Client: The site I'm interested in has a tryptophan on a β-strand, among mostly hydrophobic neighbours. It belongs to a SnoaL-like domain-containing protein from Leucosporidium creatinivorum.

The target sequence is: MSNTNENNKQVAIEYVNEVWGKGNVDLIDKLMNDKVKLISPLTGPLAGREALKKTIIGLRKSFPEFTSKLISPAIAETVAEGQFVVLRYSSQGKHTGPAYLDVPAGMPKLAQDNTGKQFDLTGIAWLRFEEGRIVEVVEEESALEVLSQLGLVEMKKEV

My starting minibinder is: MKKTIQERLDEAKAGVAAAKRSGDPQIITDAEDRLGLVEMLAVAYDKRARFGSDPMTDFIIRLLEKELAS

Modelled complex:
């Protein structure tokens, strides 16, 4: 019983550190279900492995030094409703690549290349597992704070 | 008698400082892990206070309180 939770923890750690932290998108096929869903305020909803791979590749093209890491232990729990892991993470990036245009509808874009703008965020990820693979990820972070750091939200109004 | 989340944060931070003074890598790791869990709990409580209850946030809080009680 605890072996399943320990395996799920390790998958979650690899997801944060290798997939997001290093851009090792080939691991997505090993770690995640083919119909995985991701819910994030910054990327909007993503469905499937290929959408996630394209998102990470695009992000890292514009932010080549993008990185993520755990800033808590991963905590796993199996209940009647399913198998879950929760963790806290941090992510950072600096915009030194091309314009970043592939954003959710209604979100502002970084329309210029190489703005030099940086972001630093922390968040909580809630991950649901089936058969040792991630089937759902919900991320909670402040999109407004990230957009402000990137200069995409005006902090002052003239009225 | 119940501690506030801010008091729990302060205690966990003090625990890390004390652990670092010990120089013992395992004591340091254990203290840092505990601080990380308390920080996540604080974020979850703040979210619930600002936006109300939802099943995921309530689950995260229950799980973290169970973990921290052991």
């Amino acid at each position: 019983m605890s072996n399943t939770n320990e395996n799920n923890k390790q998958v979650a750690i690899e997801y944060v550190n290798e997939v997001w932290g290093k851009g090792n998108v080939d691991l997505i096929d090993k770690l995640m279900n083919d119909k995985v869903k991701l819910i994030s305020p910054l990327t909007g909803p993503l469905a499937g492995r290929e959408a996630l791979k394209k998102t990470i590749i695009g992000l890292r093209k514009s932010f080549p030094e993008f990185t993520s890491k755990l800033i808590s232990p991963a905590i796993a729990e199996t209940v009647a409703e399913g198998q879950f892991v929760v963790l806290r993470y941090s992510s950072q990036g600096k915009h030194t690549g091309p314009a970043y245009l592939d954003v959710p509808a209604g979100m502002p874009k970084l329309a210029q290349d190489n703005t030099g703008k940086q972001f630093d965020l922390t968040g909580i990820a809630w991950l649901r597992f089936e058969e040792g693979r991630i089937v759902e990820v919900v991320e909670e972070e402040s999109a407004l704070e990230v957009l402000s750091q990137l200069g995409l939200v005006e902090m002052k109004k003239e009225v | 008698m119940k501690k506030t989340i801010q008091e729990r944060l302060d205690e966990a931070k003090a625990g890390v400082a004390a652990a670092k003074r010990s120089g013992d890598p395992q004591i340091i790791t254990d203290a840092e892990d505990r601080l990380g869990l308390v920080e996540m709990l604080a974020v979850a409580y703040d979210k619930r206070a600002r936006f109300g209850s939802d099943p995921m946030t309530d689950f995260i809080i229950r799980l973290l309180e169970k973990e921290l009680a052991s």

Consultant: That tryptophan is the target's W126. Nearby strands carry I75, V79, F84, V86, L87, I124 and V138, along with the charged E77, R88 and E140, and a loop adds I71, S72 and P73. Your binder meets them with helices 2 and 3. It has 70 residues, so any higher number belongs to the target. All structures and binding changes here come from a model's assessment of each variant, not from measurement.

Client: With the start as the working design, is L37V/L63S/K66R likely to hurt the interaction?

Consultant: Yes, it is predicted to hurt badly. In the start, L37 rests against the target's P73 and I75, L63 covers I75, E77 and V86, and K66 forms a salt bridge with E77. The variant has no reliable placement. Shrinking both leucines plausibly removes too much hydrophobic surface, though the replacements can't be judged separately.

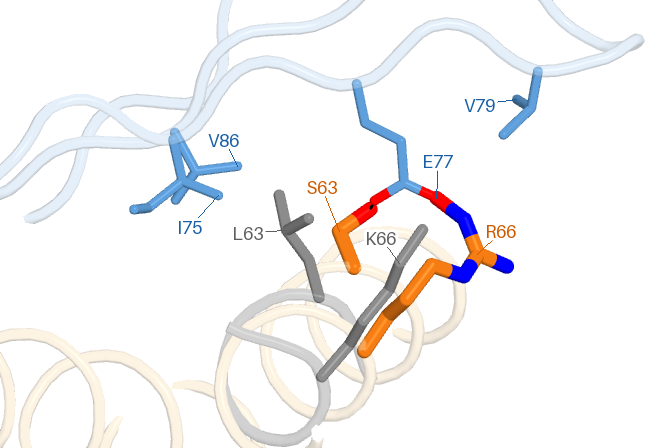
L63S and K66R near I75, E77, V79 and V86, with old side chains gray, new ones orange and target residues blue. In every panel, a dashed line is a polar contact in that particular model; the discussion ignores those that don't recur across predictions.

Client: Does D33N/A44N/K66N do anything to binding at all?

Consultant: Yes, the model has it weakening. N33 keeps the aspartate's contact with P73, and position 44 still only grazes I124. The clearest change is that the short, neutral N66 loses the salt bridge to E77, which makes it the likeliest cause.

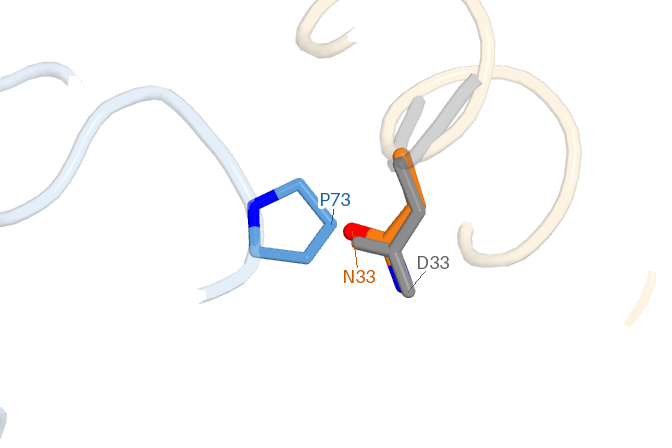
D33N beside the target's P73.

Client: Would A44V/I60F/K66Y outcompete the working design?

Consultant: No, it is expected to lose by a wide margin. I60 sits against V86, where a phenylalanine may be too bulky, and tyrosine cannot supply K66's positive charge. The model can't place this variant with confidence, so those explanations remain guesses.

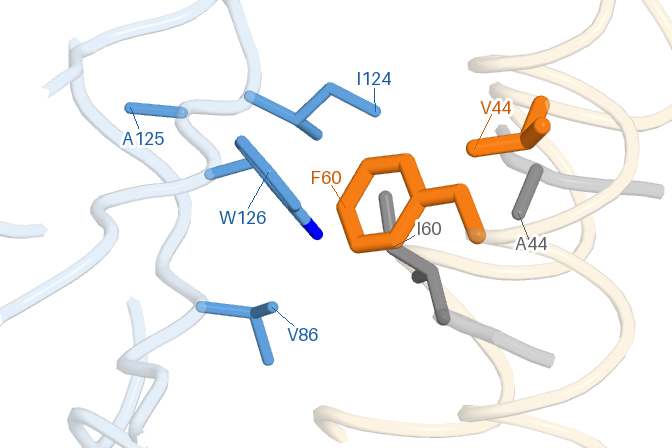
I60F and A44V near the target's V86, I124 and W126.

Client: Is G36R likely to hurt?

Consultant: No, it is predicted to help greatly. G36, in helix 2, only brushes the target's loop at I71 and S72, whereas arginine lies against S72 and P73. The added contact may help in this setting, as may replacing a flexible glycine within a helix. G36R enters the working design.

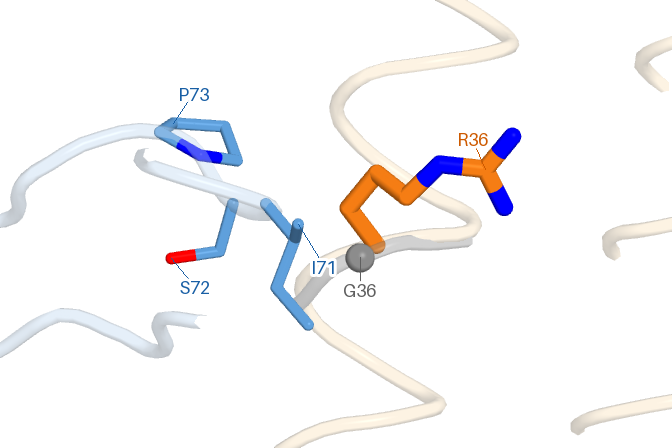
G36R beside the target's I71, S72 and P73.

Client: Does M56A change binding?

Consultant: Yes, predicted binding weakens. M56, in helix 3, reaches W126 and V138, and alanine hardly meets either. I60 picks up W126, F59 gains V79 and R62 pairs with the target's E81, but L63 loses I75. The rearrangement apparently cannot replace a long nonpolar side chain against the tryptophan.

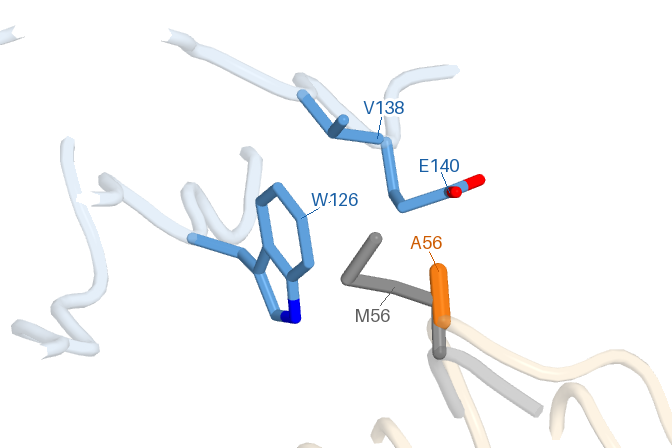
M56A near the target's W126, V138 and E140.

Client: Would R8Q/M40F/A44M outcompete the working design?

Consultant: Yes, the predictions suggest it would. F40 covers the same V86, L87, R88 and I124 as methionine, now with a rigid ring. M44 properly reaches I124, which alanine only skimmed, and V43 gains R88. Position 8, in helix 1, has no lasting target contact either way. Fuller hydrophobic packing is a reasonable explanation, but the credit is shared, and all three are carried forward.

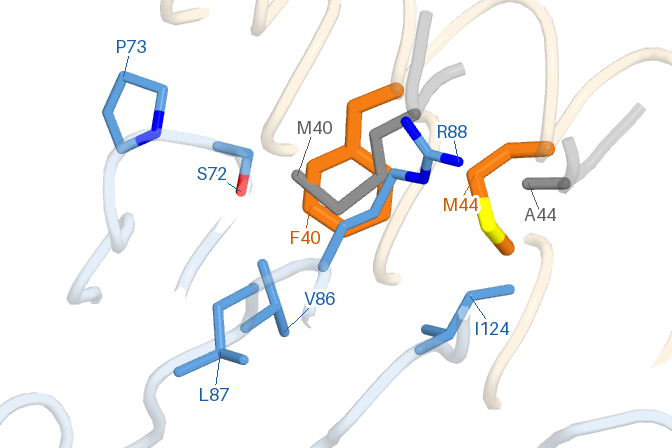
M40F and A44M near the target's V86, L87, R88 and I124.

Client: Should I expect D33S/M56A/I60M to hurt the interaction?

Consultant: Yes, the model expects it to. S33 all but loses P73, A56 gives up most of the contact with W126 and V138, and L63 again leaves I75. M60 keeps V86 and adds I124, but that seems insufficient. The result agrees with M56A alone.

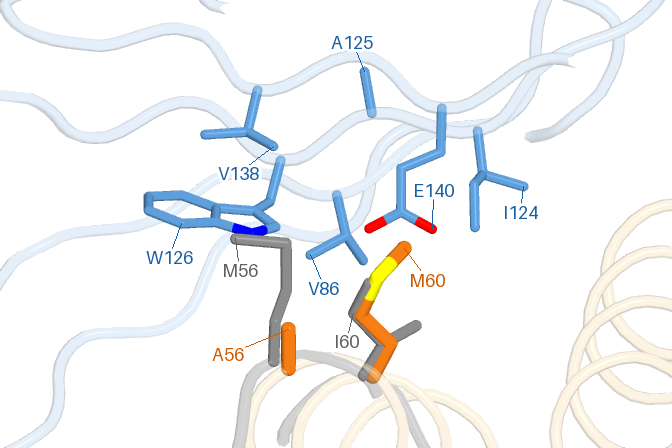
I60M and M56A near the target's V86, I124, W126 and V138.

Client: Does F40W/K66A/E67F have any effect?

Consultant: Yes, it sharply weakens computed binding. W40 keeps the phenylalanine's partners and F67 stays on I75, but A66 cannot form the salt bridge with E77. V43 loses R88, L63 loses I75, and the binder's D54 comes near the similarly charged E140. The lost bridge and a shifted fit may both contribute.

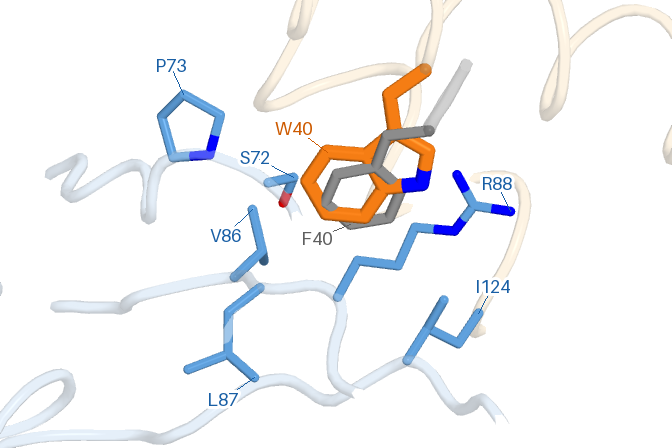
F40W near the target's V86, L87, R88 and I124.

Client: Would R36K/L37I/E67D beat the working design?

Consultant: No, it is predicted to lose. K36 meets P73, which R36 by now only grazes, and I37 keeps P73 and I75. D67 still touches I75 but puts its negative charge near E77, which probably repels it. F40 also trades I124 for I75, and L63 loses I75, so these conservative replacements seem to disturb the fit.

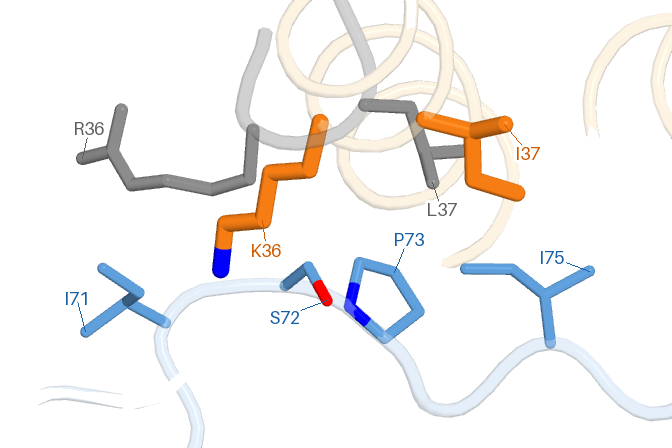
L37I and R36K near the target's I71, S72, P73 and I75.

Client: Is F59Y likely to do harm?

Consultant: No, the predicted interaction stays about the same. F59 lies against V79, F84 and W126. Tyrosine keeps both aromatic partners, gives up V79 and hydrogen-bonds to E77. The gain and loss may cancel, and the working design keeps phenylalanine.

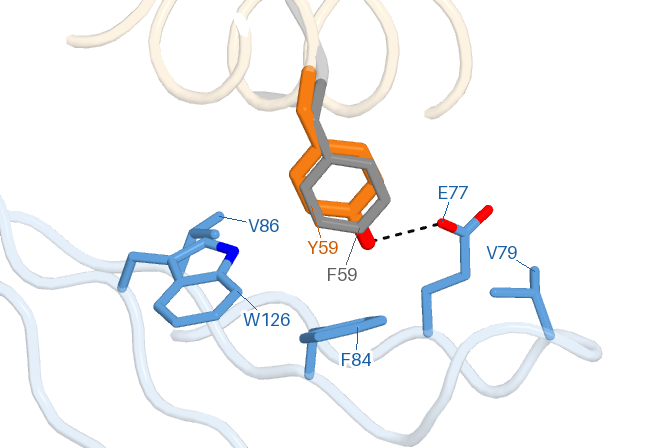
F59Y among the target's E77, V79, F84 and W126.

Client: Does going back with R36G do anything?

Consultant: Not really, it is modelled as neutral. Both residues only skim I71, S72 and P73, and with glycine F40 gains S72. So arginine's earlier advantage depends on context. Perhaps F40 and M44 make it redundant, though the contacts don't establish that. R36 stays.

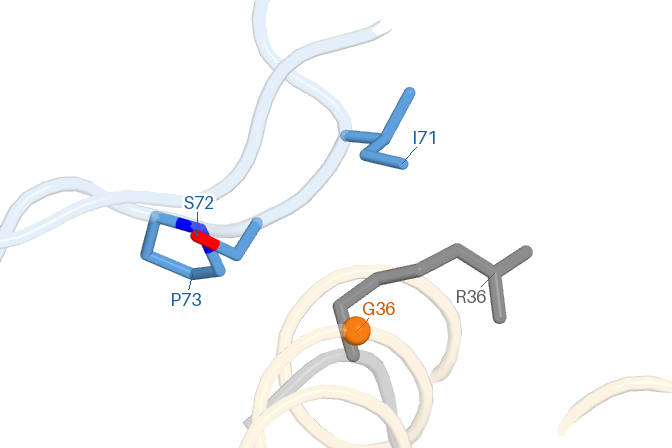
R36G beside the target's I71, S72 and P73.

Client: Would D33Y/R36K/I60V outcompete the working design?

Consultant: No, it is expected to fall far behind. Y33 and K36 both meet P73, and V60 still touches V86. The losses appear elsewhere in helix 3, where F59 leaves W126 and gains E77, and L63 leaves V86. A smaller residue at 60 or a bulky one at 33 might shift the binder off these hydrophobic partners.

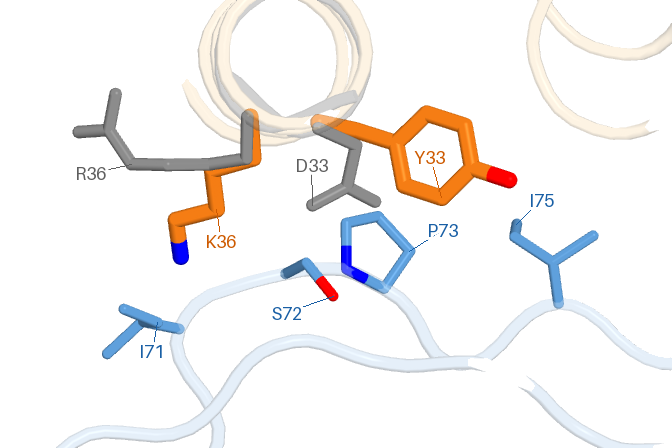
R36K and D33Y near the target's I71, S72, P73 and I75.

Client: Is R36A/F40W/K47L likely to hurt?

Consultant: Yes, it is predicted to. A36 touches the loop as lightly as arginine does, and W40 adds S72 to its existing partners, while V43 loses R88. L47 gives up the lysine's salt bridge with E140 for a faint contact with I124. That lost charge pair is a plausible cause, but the larger ring may matter too.

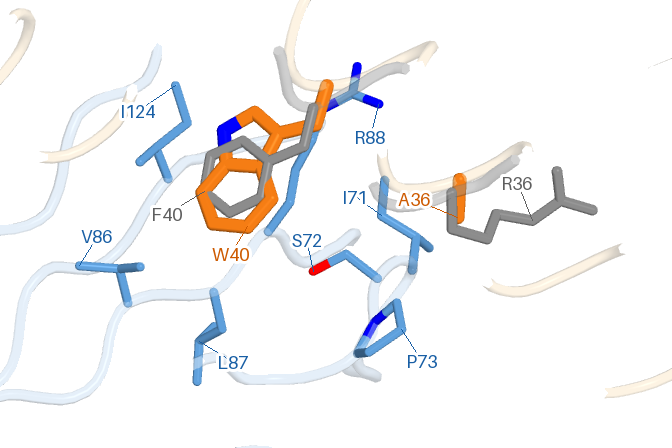
F40W and R36A near the target's S72, P73, V86, R88 and I124.

Client: Does M44W affect binding at all?

Consultant: Yes, predicted binding drops steeply. Tryptophan still meets I124, and the only contact lost is V43's with R88, which hardly explains so large a fall. My inference is that a flexible methionine fits here, while a broad, rigid ring displaces helix 2.

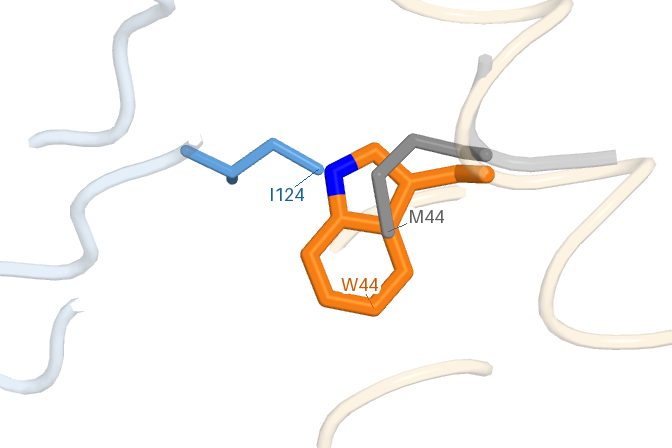
M44W beside the target's I124.

Client: Could L63D outcompete the working design?

Consultant: No, the model puts it far behind. Leucine spans I75, E77 and V86. Aspartate loses both hydrophobic partners and sets a negative charge beside E77, so lost packing and repulsion probably act together. As a lone replacement, it ties the penalty directly to position 63.

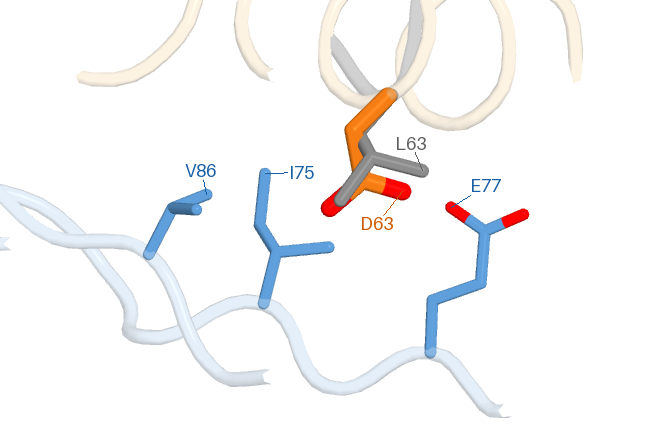
L63D near the target's I75, E77 and V86.

Client: Is F40K/L63H/L64F likely to damage the interaction?

Consultant: Yes, severely, according to the prediction. No dependable bound arrangement emerges. Lysine would bring a positive charge to the ring's hydrophobic site, next to R88, and histidine would make position 63 more polar. L64 only brushes I75 to begin with, and its share is unclear.

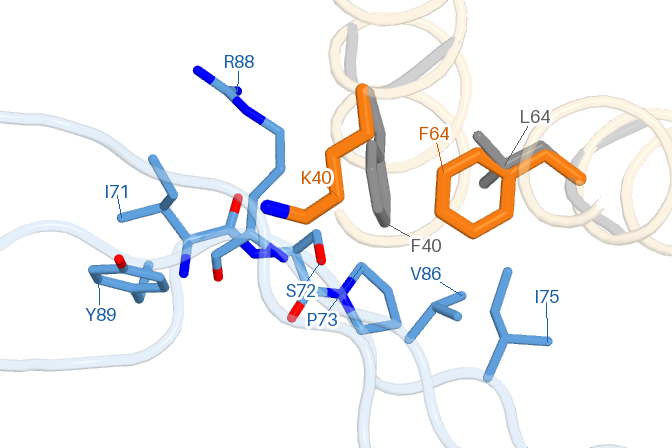
F40K and L64F near the target's I75, V86 and R88, with the variant laid onto the earlier design's pose.

Client: Does E39K do anything?

Consultant: Not really, predicted binding is about level. E39 forms a salt bridge with R88 in the starting design, but in the working design it scarcely reaches it, and neither does lysine. With so little contact, the charge apparently matters little. E39 is retained.

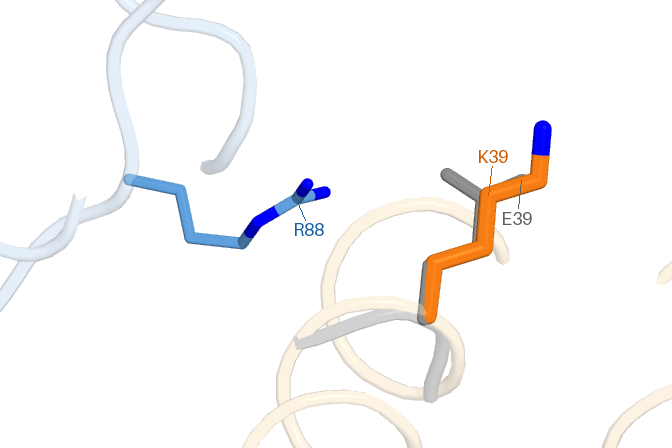
E39K beside the target's R88.

Client: Would L37F/F40A/E67K win against the working design?

Consultant: No, it is predicted to lose heavily. F37 adds S72 to P73 and I75, K67 stays on I75, and E39 regains its bridge to R88. But A40 no longer reaches V86 or L87, and V43 loses R88. Removing the central ring probably leaves a gap that gains at the edges cannot offset.

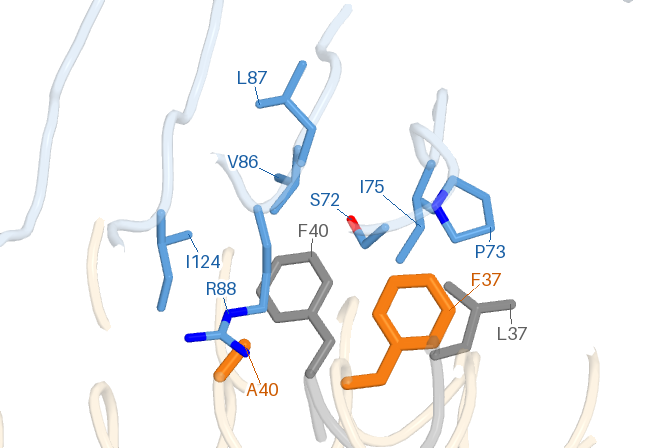
F40A and L37F near the target's P73, I75, V86, L87 and I124.

Client: Is F40N/M56I/L63N likely to hurt?

Consultant: Yes, the expected loss is large, and the model finds no convincing way to seat the binder. Small polar amides replace F40 and L63, which both cover V86, while a shorter, branched residue replaces M56 against W126. Losing so much nonpolar contact is the probable cause.

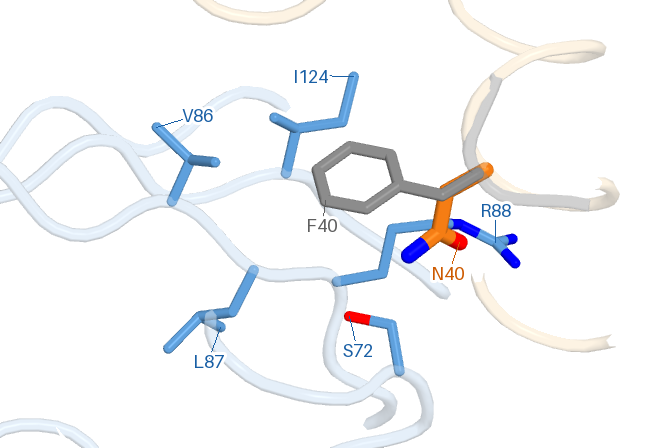
F40N near the target's V86, L87, R88 and I124, with the variant laid onto the earlier design's pose.

Client: Which design comes out best overall?

Consultant: The one carrying R8Q/G36R/M40F/A44M. It has a confidently modelled interface and is predicted to bind far better than the start.

Its sequence is: MKKTIQEQLDEAKAGVAAAKRSGDPQIITDAEDRLRLVEFLAVMYDKRARFGSDPMTDFIIRLLEKELAS

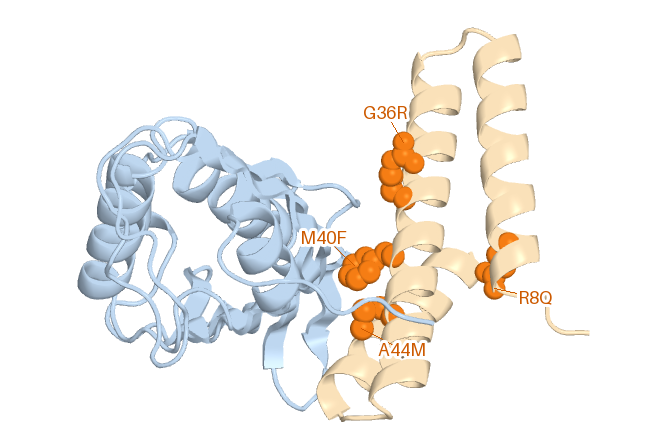
The final complex, with the target pale blue, the binder pale orange and side chains that differ from the start as orange spheres.

Client: So what does this target want from a binder?

Consultant: The predictions favor well-fitted hydrophobic side chains across its strands. From helix 2, that means phenylalanine at 40 over V86, L87, R88 and I124, methionine at 44 against I124, and leucine at 37 by P73 and I75. From helix 3, it means methionine at 56 against W126 and V138, phenylalanine or tyrosine at 59 by F84 and W126, isoleucine at 60 on V86, and leucine at 63 across I75 and V86. The evidence is most direct for 44, 56, 59 and 63, each of which is also changed alone.

Around that core, the predictions favor keeping K47 and K66 to pair with the target's E140 and E77, although that rests on combined replacements. Positions 36 and 39 look tolerant once the core is filled. The things to avoid are small or polar residues at 40 and 63, alanine at 56, aspartate close to E77, and tryptophan at 44 and possibly at 40.